Mutating a minibinder against a bacterial MaoC-like protein

The target is a bacterial MaoC-like domain-containing protein with this sequence: MSNGNVVAGTKIPCRVNRTLDVGDFSLLHSLTWFNMGVHSDSEYAKGTWFKERSLAAPIIFVIADGLVHHADTVSELLGKDGYSIYAYVGVDNVKITTPVLFGDTLRADAEVVDFRSTKNPKMNLLIYNNKTYNQRDDLVIEYTSTMLCLKND

The starting binder is an 82-residue minibinder with this sequence: SEAERALQEEFKGSKTLQKALSDYAAELKEKVRNAPSEGEKEALRENFARIPSDQAGALFPGQPDSLRALANYRDDVLRQAQ

A model of the two together, with the target as the first chain:
Amino acid sequence: MSNGNVVAGTKIPCRVNRTLDVGDFSLLHSLTWFNMGVHSDSEYAKGTWFKERSLAAPIIFVIADGLVHHADTVSELLGKDGYSIYAYVGVDNVKITTPVLFGDTLRADAEVVDFRSTKNPKMNLLIYNNKTYNQRDDLVIEYTSTMLCLKND
Amino acid sequence: SEAERALQEEFKGSKTLQKALSDYAAELKEKVRNAPSEGEKEALRENFARIPSDQAGALFPGQPDSLRALANYRDDVLRQAQ
């Protein structure tokens, strides 16, 4: 257990919500070439389970992770214990439970699982769980992030 | 049903998804019941079978347990839609 703020159970200070509306759907799907009818064709979407366009699954992760990190939340927490982000190592156990529909508003809820040493005494691994919810309190996506962190001089 | 319970457990965190699928299934059953011919009934069933398959892969990529639960639910609904 560290002698500071980055310990299991600590909340990452996520501060913002985000609504996905016409600009987001049009721009993000065009930019990424995820223009399939389920994402881009509102008439096609009427015949689907949700009767509405859904955000492309990979974009759900991008938006969700942006909500976690907005305004340097993770860096702020790490800085309290004298660490900085060195590298985003990866994500694991990505699971989507609810699609993001046109007009949904998302919020992030992220929590430290572990902050542990590596073989390099100047580096630690930060492990944290991320959960993203919509305005109906449905769980949208969850995943575990691993960040390699460098001790400040 | 067993398929319905498995779906509910797999998607436990999503009341919206569970309701959407239940409503979609109910709509199919009503349409099939009221269809005037067996040809029209079969067209409704075939469309139902195709749409969930296309959507599930796009909505839940890389989630084999989720896809299996959805496929089993689809098949269960199709057996009931007579």

The site consists mostly of target loops. One stretch, G47 to K51, presents the aromatic side chains W49 and F50, which meet residues from the binder's second, third and fourth helices. Another, V94 to P99, meets the binder's first helix and the region around the end of its third. A further stretch, R136 to L139, forms hydrogen bonds with the turn into the binder's second helix.

All structures and effects on binding described here come from computational prediction, not from laboratory measurement. Each mutant is made from the best binder so far, the incumbent, and compared with it. Mutated positions always belong to the binder, and mutations are carried forward only when a mutant becomes the incumbent.

The first mutant changes A to S at position 20 and D to E at position 54. In summary, the prediction is a neutral change. In helix 2, serine rests against target F50 as alanine does, while the longer acid in helix 3 only brushes target Y44. The starting design remains the incumbent.

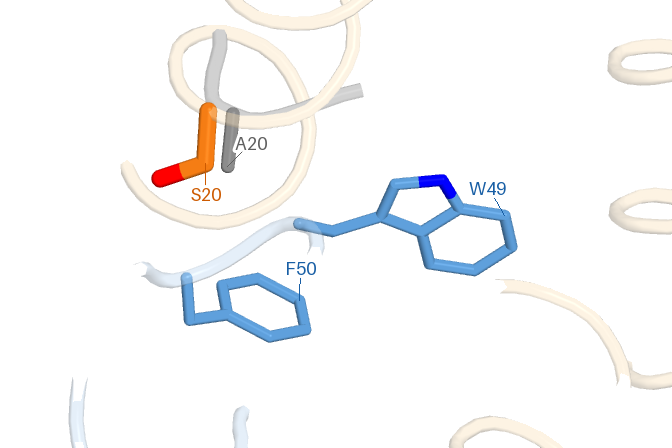
A to S at binder position 20, with the old side chain in gray, the new one in orange, and target W49 and F50 in blue. The close-ups each come from a single predicted structure, whose polar contacts are dashed; the discussion ignores those that don't recur across predictions.

Carrying S to Y at position 14 and L to I at position 59, the binder is predicted to interact far more weakly than the incumbent. The loop serine touches target T97 and hydrogen-bonds to T98, and the helix 3 leucine lies against target W49 and P99. The mutant cannot be placed reliably on the target, so its contacts are unknown and neither mutation can be singled out.

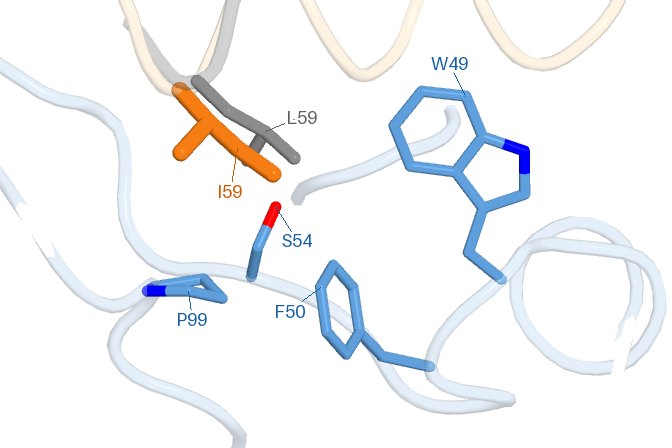
L to I at binder position 59, with target W49, F50, S54 and P99.

With L to N at position 59 alone, modelled recognition of the target is intact. Asparagine gives up target W49 but keeps P99 and adds a hydrogen bond to S54, while binder I51 reaches target T48. The new contacts may offset the lost one. The incumbent stays.

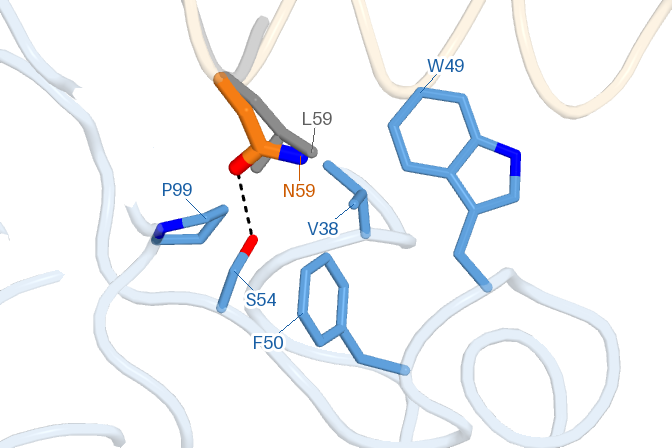
L to N at binder position 59, with target V38, W49, F50, S54 and P99.

Changing A to V at position 20 and P to I at position 61 pushes predicted binding downward. Valine reaches target W49 as well as F50, but isoleucine loses the loop proline's contact with target A57. Elsewhere, binder I51 gains target G47 and T48, while binder Y24 loses its packing on T48 and binder Q55 its packing on W49. Either added bulk or a looser loop could be responsible.

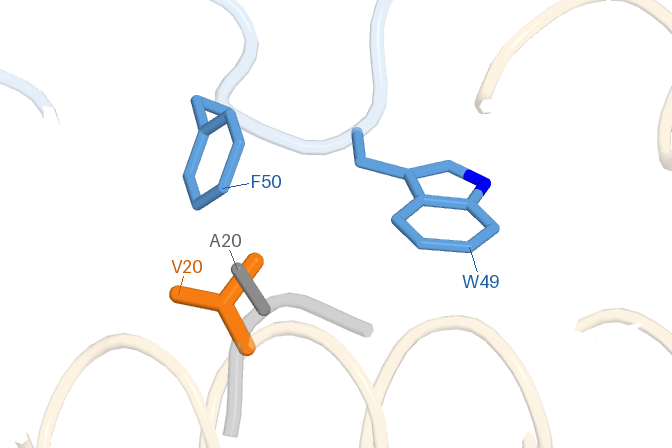
A to V at binder position 20, with target W49 and F50.

In the modelled complex, the mutant with E to I at position 10 and F to L at position 11 binds far less favorably than the incumbent. These helix 1 residues originally supply a salt bridge to target K95 and a ring against target T97. Isoleucine cannot pair with a charge, and leucine is smaller than phenylalanine, but no dependable arrangement emerges to show which matters.

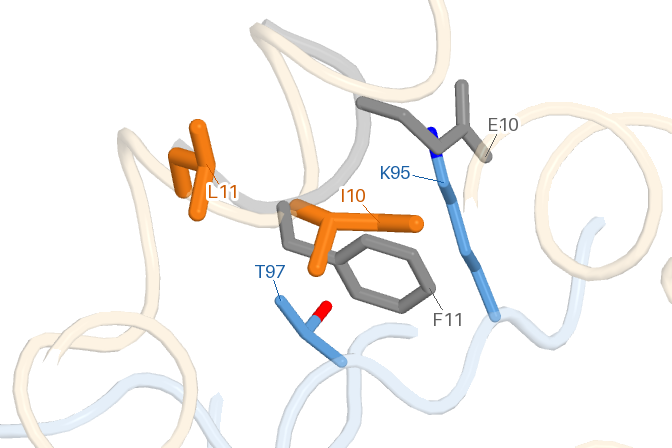
E to I at binder position 10 and F to L at position 11, with target K95 and T97.

For P to K at position 36 with P to M at position 52, the computed result is an improvement. Position 36 lies in a loop and has no lasting target contact before or after. In helix 3, methionine meets target W49 as proline does. Binder T16 gains target F50 and binder L17 gains W49, although binder Y24 loses its hydrogen bond to the target G47 backbone. A longer side chain may fit the tryptophan better, but the two mutations are not separated. Both are carried forward in the new incumbent.

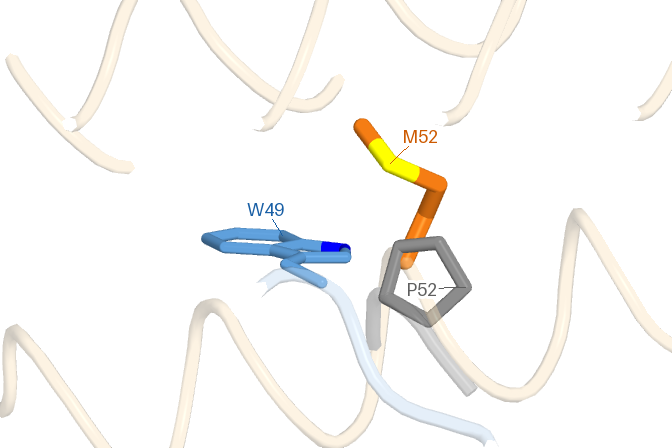
P to M at binder position 52, with target W49.

With L to N at position 17 and Q to L at position 63, the expected interaction is weaker than the incumbent's. In helix 2, asparagine keeps target F50 but exchanges nonpolar packing on W49 for hydrogen bonds to W49 and the T97 backbone. In the loop after helix 3, leucine still touches target K95 and I96 but cannot make glutamine's hydrogen bond to the I96 backbone. Either exchange could be costly.

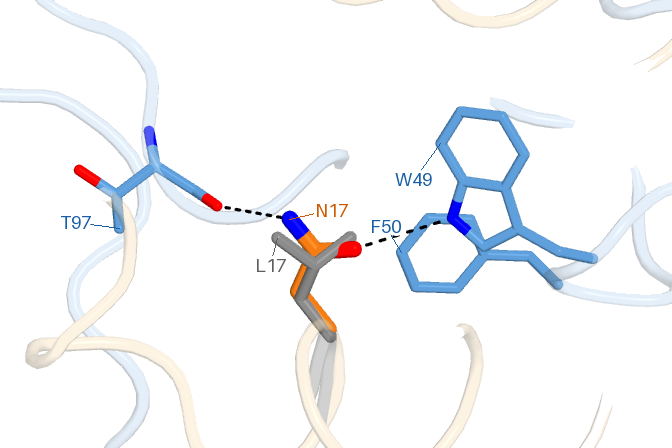
L to N at binder position 17, with target W49, F50 and T97.

In the mutant with F to Y at position 60 and Q to F at position 63, predicted recognition is poorer. The incumbent's loop residue F60 spans target W49, I96, T97 and P99. Tyrosine keeps I96 and P99 and hydrogen-bonds to the T97 backbone, but leaves W49. Phenylalanine at 63 lies against target V94 and I96, again without the bond to the I96 backbone.

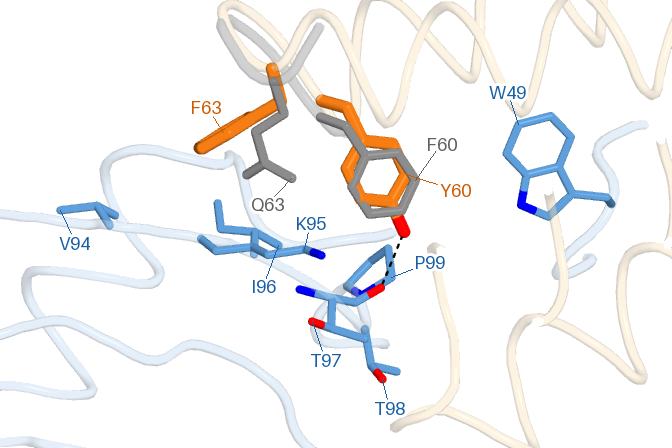
F to Y at binder position 60 and Q to F at position 63, with target W49 and V94 through P99.

On its own, L to Y at position 17 drives computed binding sharply downward. Tyrosine retains target W49 and F50 and also reaches P99, but binder S14 loses its packing on target T97 and binder T16 its packing on F50. The ring is probably too large for the space and displaces its neighbors. Touching more of the target does not guarantee a better fit.

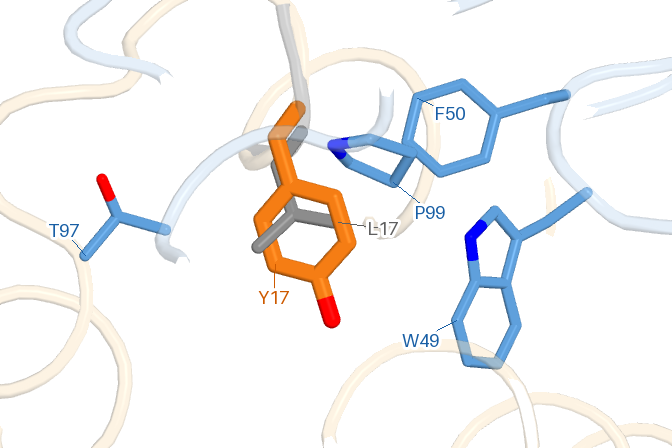
L to Y at binder position 17, with target W49, F50, T97 and P99.

When L to K at position 70 is modelled, the mutant binds far less favorably than the incumbent. Lysine still reaches target W49 from helix 4, but binder M52 loses that tryptophan, binder Q55 loses its hydrogen bond to the W49 backbone, and binder T16 leaves target F50. A charge in this nonpolar cluster likely unsettles the packing around the ring.

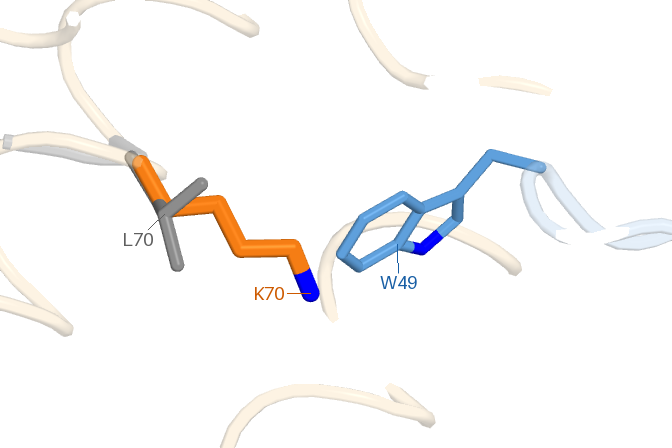
L to K at binder position 70, with target W49.

The prediction for A to I at position 20 with F to Y at position 60 is a setback. Isoleucine adds target W49 to alanine's contact with F50. Tyrosine again bonds to the target T97 backbone and leaves W49, this time losing P99 too, while binder F11 and S14 slip off T97. Both a larger residue at 20 and tyrosine at 60 have now recurred in poorer mutants, though never alone.

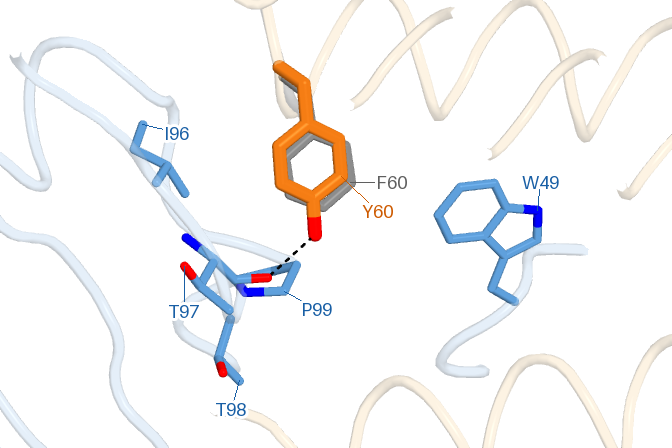
F to Y at binder position 60, with target W49, I96, T97, T98 and P99.

Carrying M to F at position 52, the binder forms a predicted interaction stronger than the incumbent's. Phenylalanine keeps the contact with target W49, and binder A56 now joins it there. Binder S14 gains packing on target T98, and binder Y24 recovers its bond to the target G47 backbone. A flat, rigid ring plausibly seats the tryptophan better than flexible methionine does. This mutant becomes the incumbent.

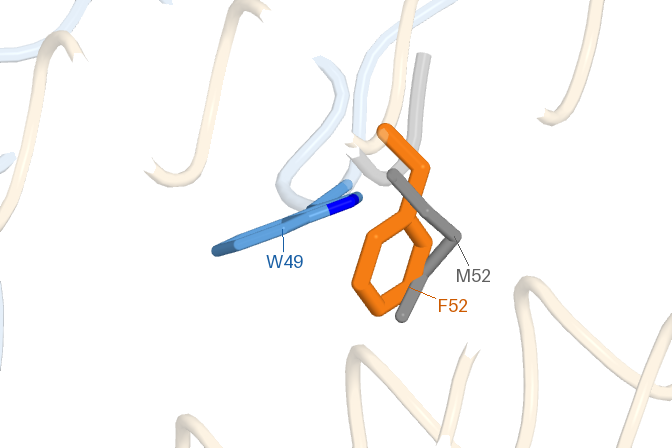
M to F at binder position 52, with target W49.

After L to Y at position 59, computed recognition is about the same. Tyrosine keeps target W49 and P99 and extends to V38, F50 and S54. However, binder F60 loses target W49 and binder I51 loses T48, so the larger ring seems to gain its contacts at the expense of others. The incumbent is retained.

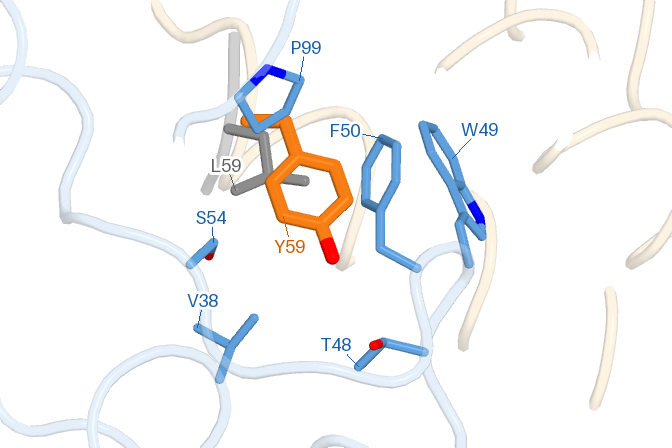
L to Y at binder position 59, with target V38, T48, W49, F50, S54 and P99.

Together, T to S at position 16 and D to E at position 54 move predicted binding essentially nowhere. Near the start of helix 2, serine preserves threonine's hydrogen bonds to target R136 and D138 but, lacking the methyl group, loses F50. Glutamate makes a hydrogen bond to target Y44 where aspartate has no stable partner, with no evident net benefit.

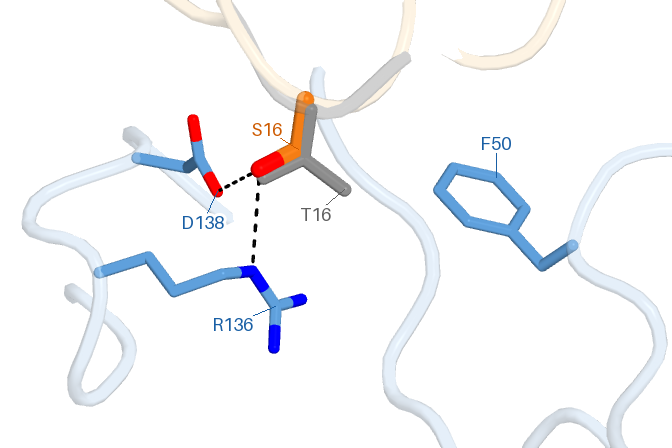
T to S at binder position 16, with target F50, R136 and D138.

In the computed complex, a mutant pairing T to S at position 16 with Y to F at position 73 binds about as favorably as the incumbent. Serine again keeps the bonds to target R136 and D138 while losing F50, and position 73 in helix 4 has no persistent target contact with either ring. The threonine methyl group therefore appears dispensable. Neither mutant with S16 is carried forward.

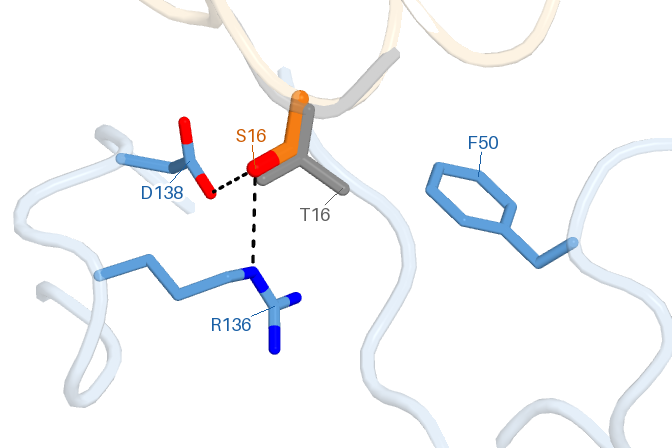
T to S at binder position 16, beside target F50, R136 and D138.

For Q to Y at position 63, the modelled outcome is a setback. Tyrosine keeps target K95 and I96 and adds V94, but its hydrogen bond goes to the backbone of V94 instead of I96. No other contacts change. This single mutation suggests that glutamine's amide has the right reach for the I96 backbone, a bond also missing with leucine and phenylalanine.

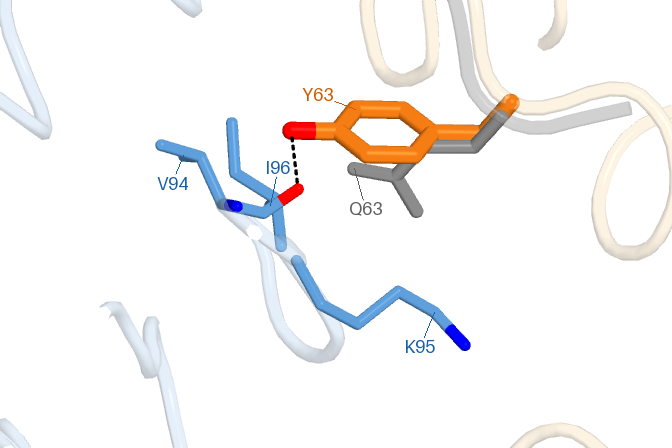
Q to Y at binder position 63, with target V94, K95 and I96.

With Q to N at position 55 and Q to M at position 63, the interaction is predicted to be far weaker than the incumbent's. In helix 3, asparagine retains the packing on target T48 and W49 and the bond to the W49 backbone. Methionine stays against target K95 and I96 but lacks the I96 hydrogen bond. That loss fits the earlier pattern, although the contacts do not explain the size of the decline.

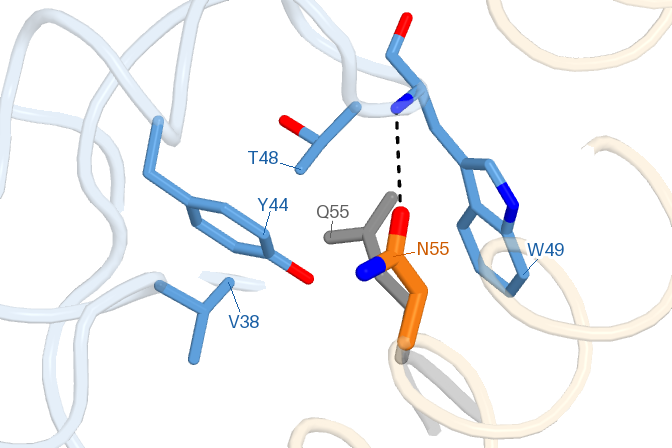
Q to N at binder position 55, with target V38, Y44, T48 and W49.

In the mutant with E to I at position 10 and F to L at position 60, recognition is expected to be poorer. The salt bridge to target K95 gives way to a glancing contact. Leucine holds only target I96, whereas phenylalanine also covers W49, T97 and P99. The lost charge pair and the reduced packing may both contribute.

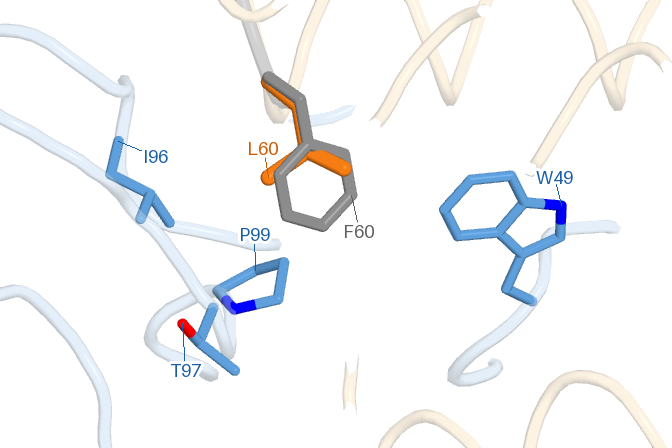
F to L at binder position 60, with target W49, I96, T97 and P99.

Changing F to I at position 11 and L to G at position 17 sends predicted binding steeply downward. Isoleucine still meets target T97, but glycine loses W49 and only grazes F50. Binder A20 gains target W49 while binder A56 loses it. Glycine probably leaves a cavity and may weaken helix 2, though a contribution from position 11 cannot be excluded.

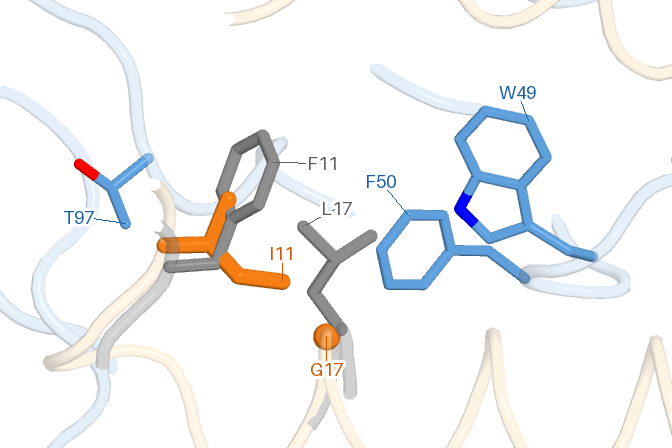
L to G at binder position 17 and F to I at position 11, with target W49, F50 and T97.

The best design overall carries P to K at position 36 and P to F at position 52, the latter by way of methionine, and is predicted to bind far better than the starting design. Its sequence is: SEAERALQEEFKGSKTLQKALSDYAAELKEKVRNAKSEGEKEALRENFARIFSDQAGALFPGQPDSLRALANYRDDVLRQAQ

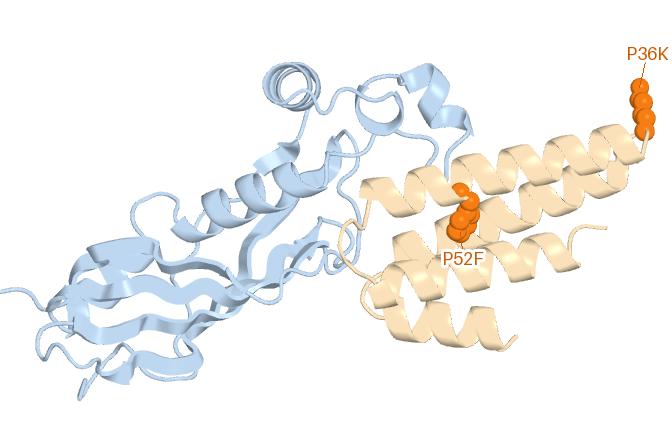
The whole final complex, with the target in pale blue, the binder in pale orange, and side chains that differ from the start as orange spheres.

The predictions favor a binder that surrounds target W49 and F50 with closely fitted, largely nonpolar side chains, here binder L17, A20, L21, Y24, F52, A56, F60 and L70. Single mutations give the firmest guidance: phenylalanine over methionine at 52, leucine over tyrosine at 17, and leucine over lysine at 70. Paired mutations suggest, less certainly, a small residue at 20 and phenylalanine at 60, where it links target W49 to the loop from I96 to P99.

Around this core, the favored design keeps well-placed polar groups. Glutamine at 63, bonded to the target I96 backbone, has the clearest support. Binder E10 pairs with target K95, binder S14 bonds to target T98, and binder Q55 bonds to the target W49 backbone, although none of these is tested alone. Position 16 accepts threonine or serine facing target R136 and D138, and position 59 accepts leucine, asparagine or tyrosine. The predictions argue against placing a charge at 70, overfilling or emptying position 17, and trading the glutamine hydrogen bond at 63 for extra packing.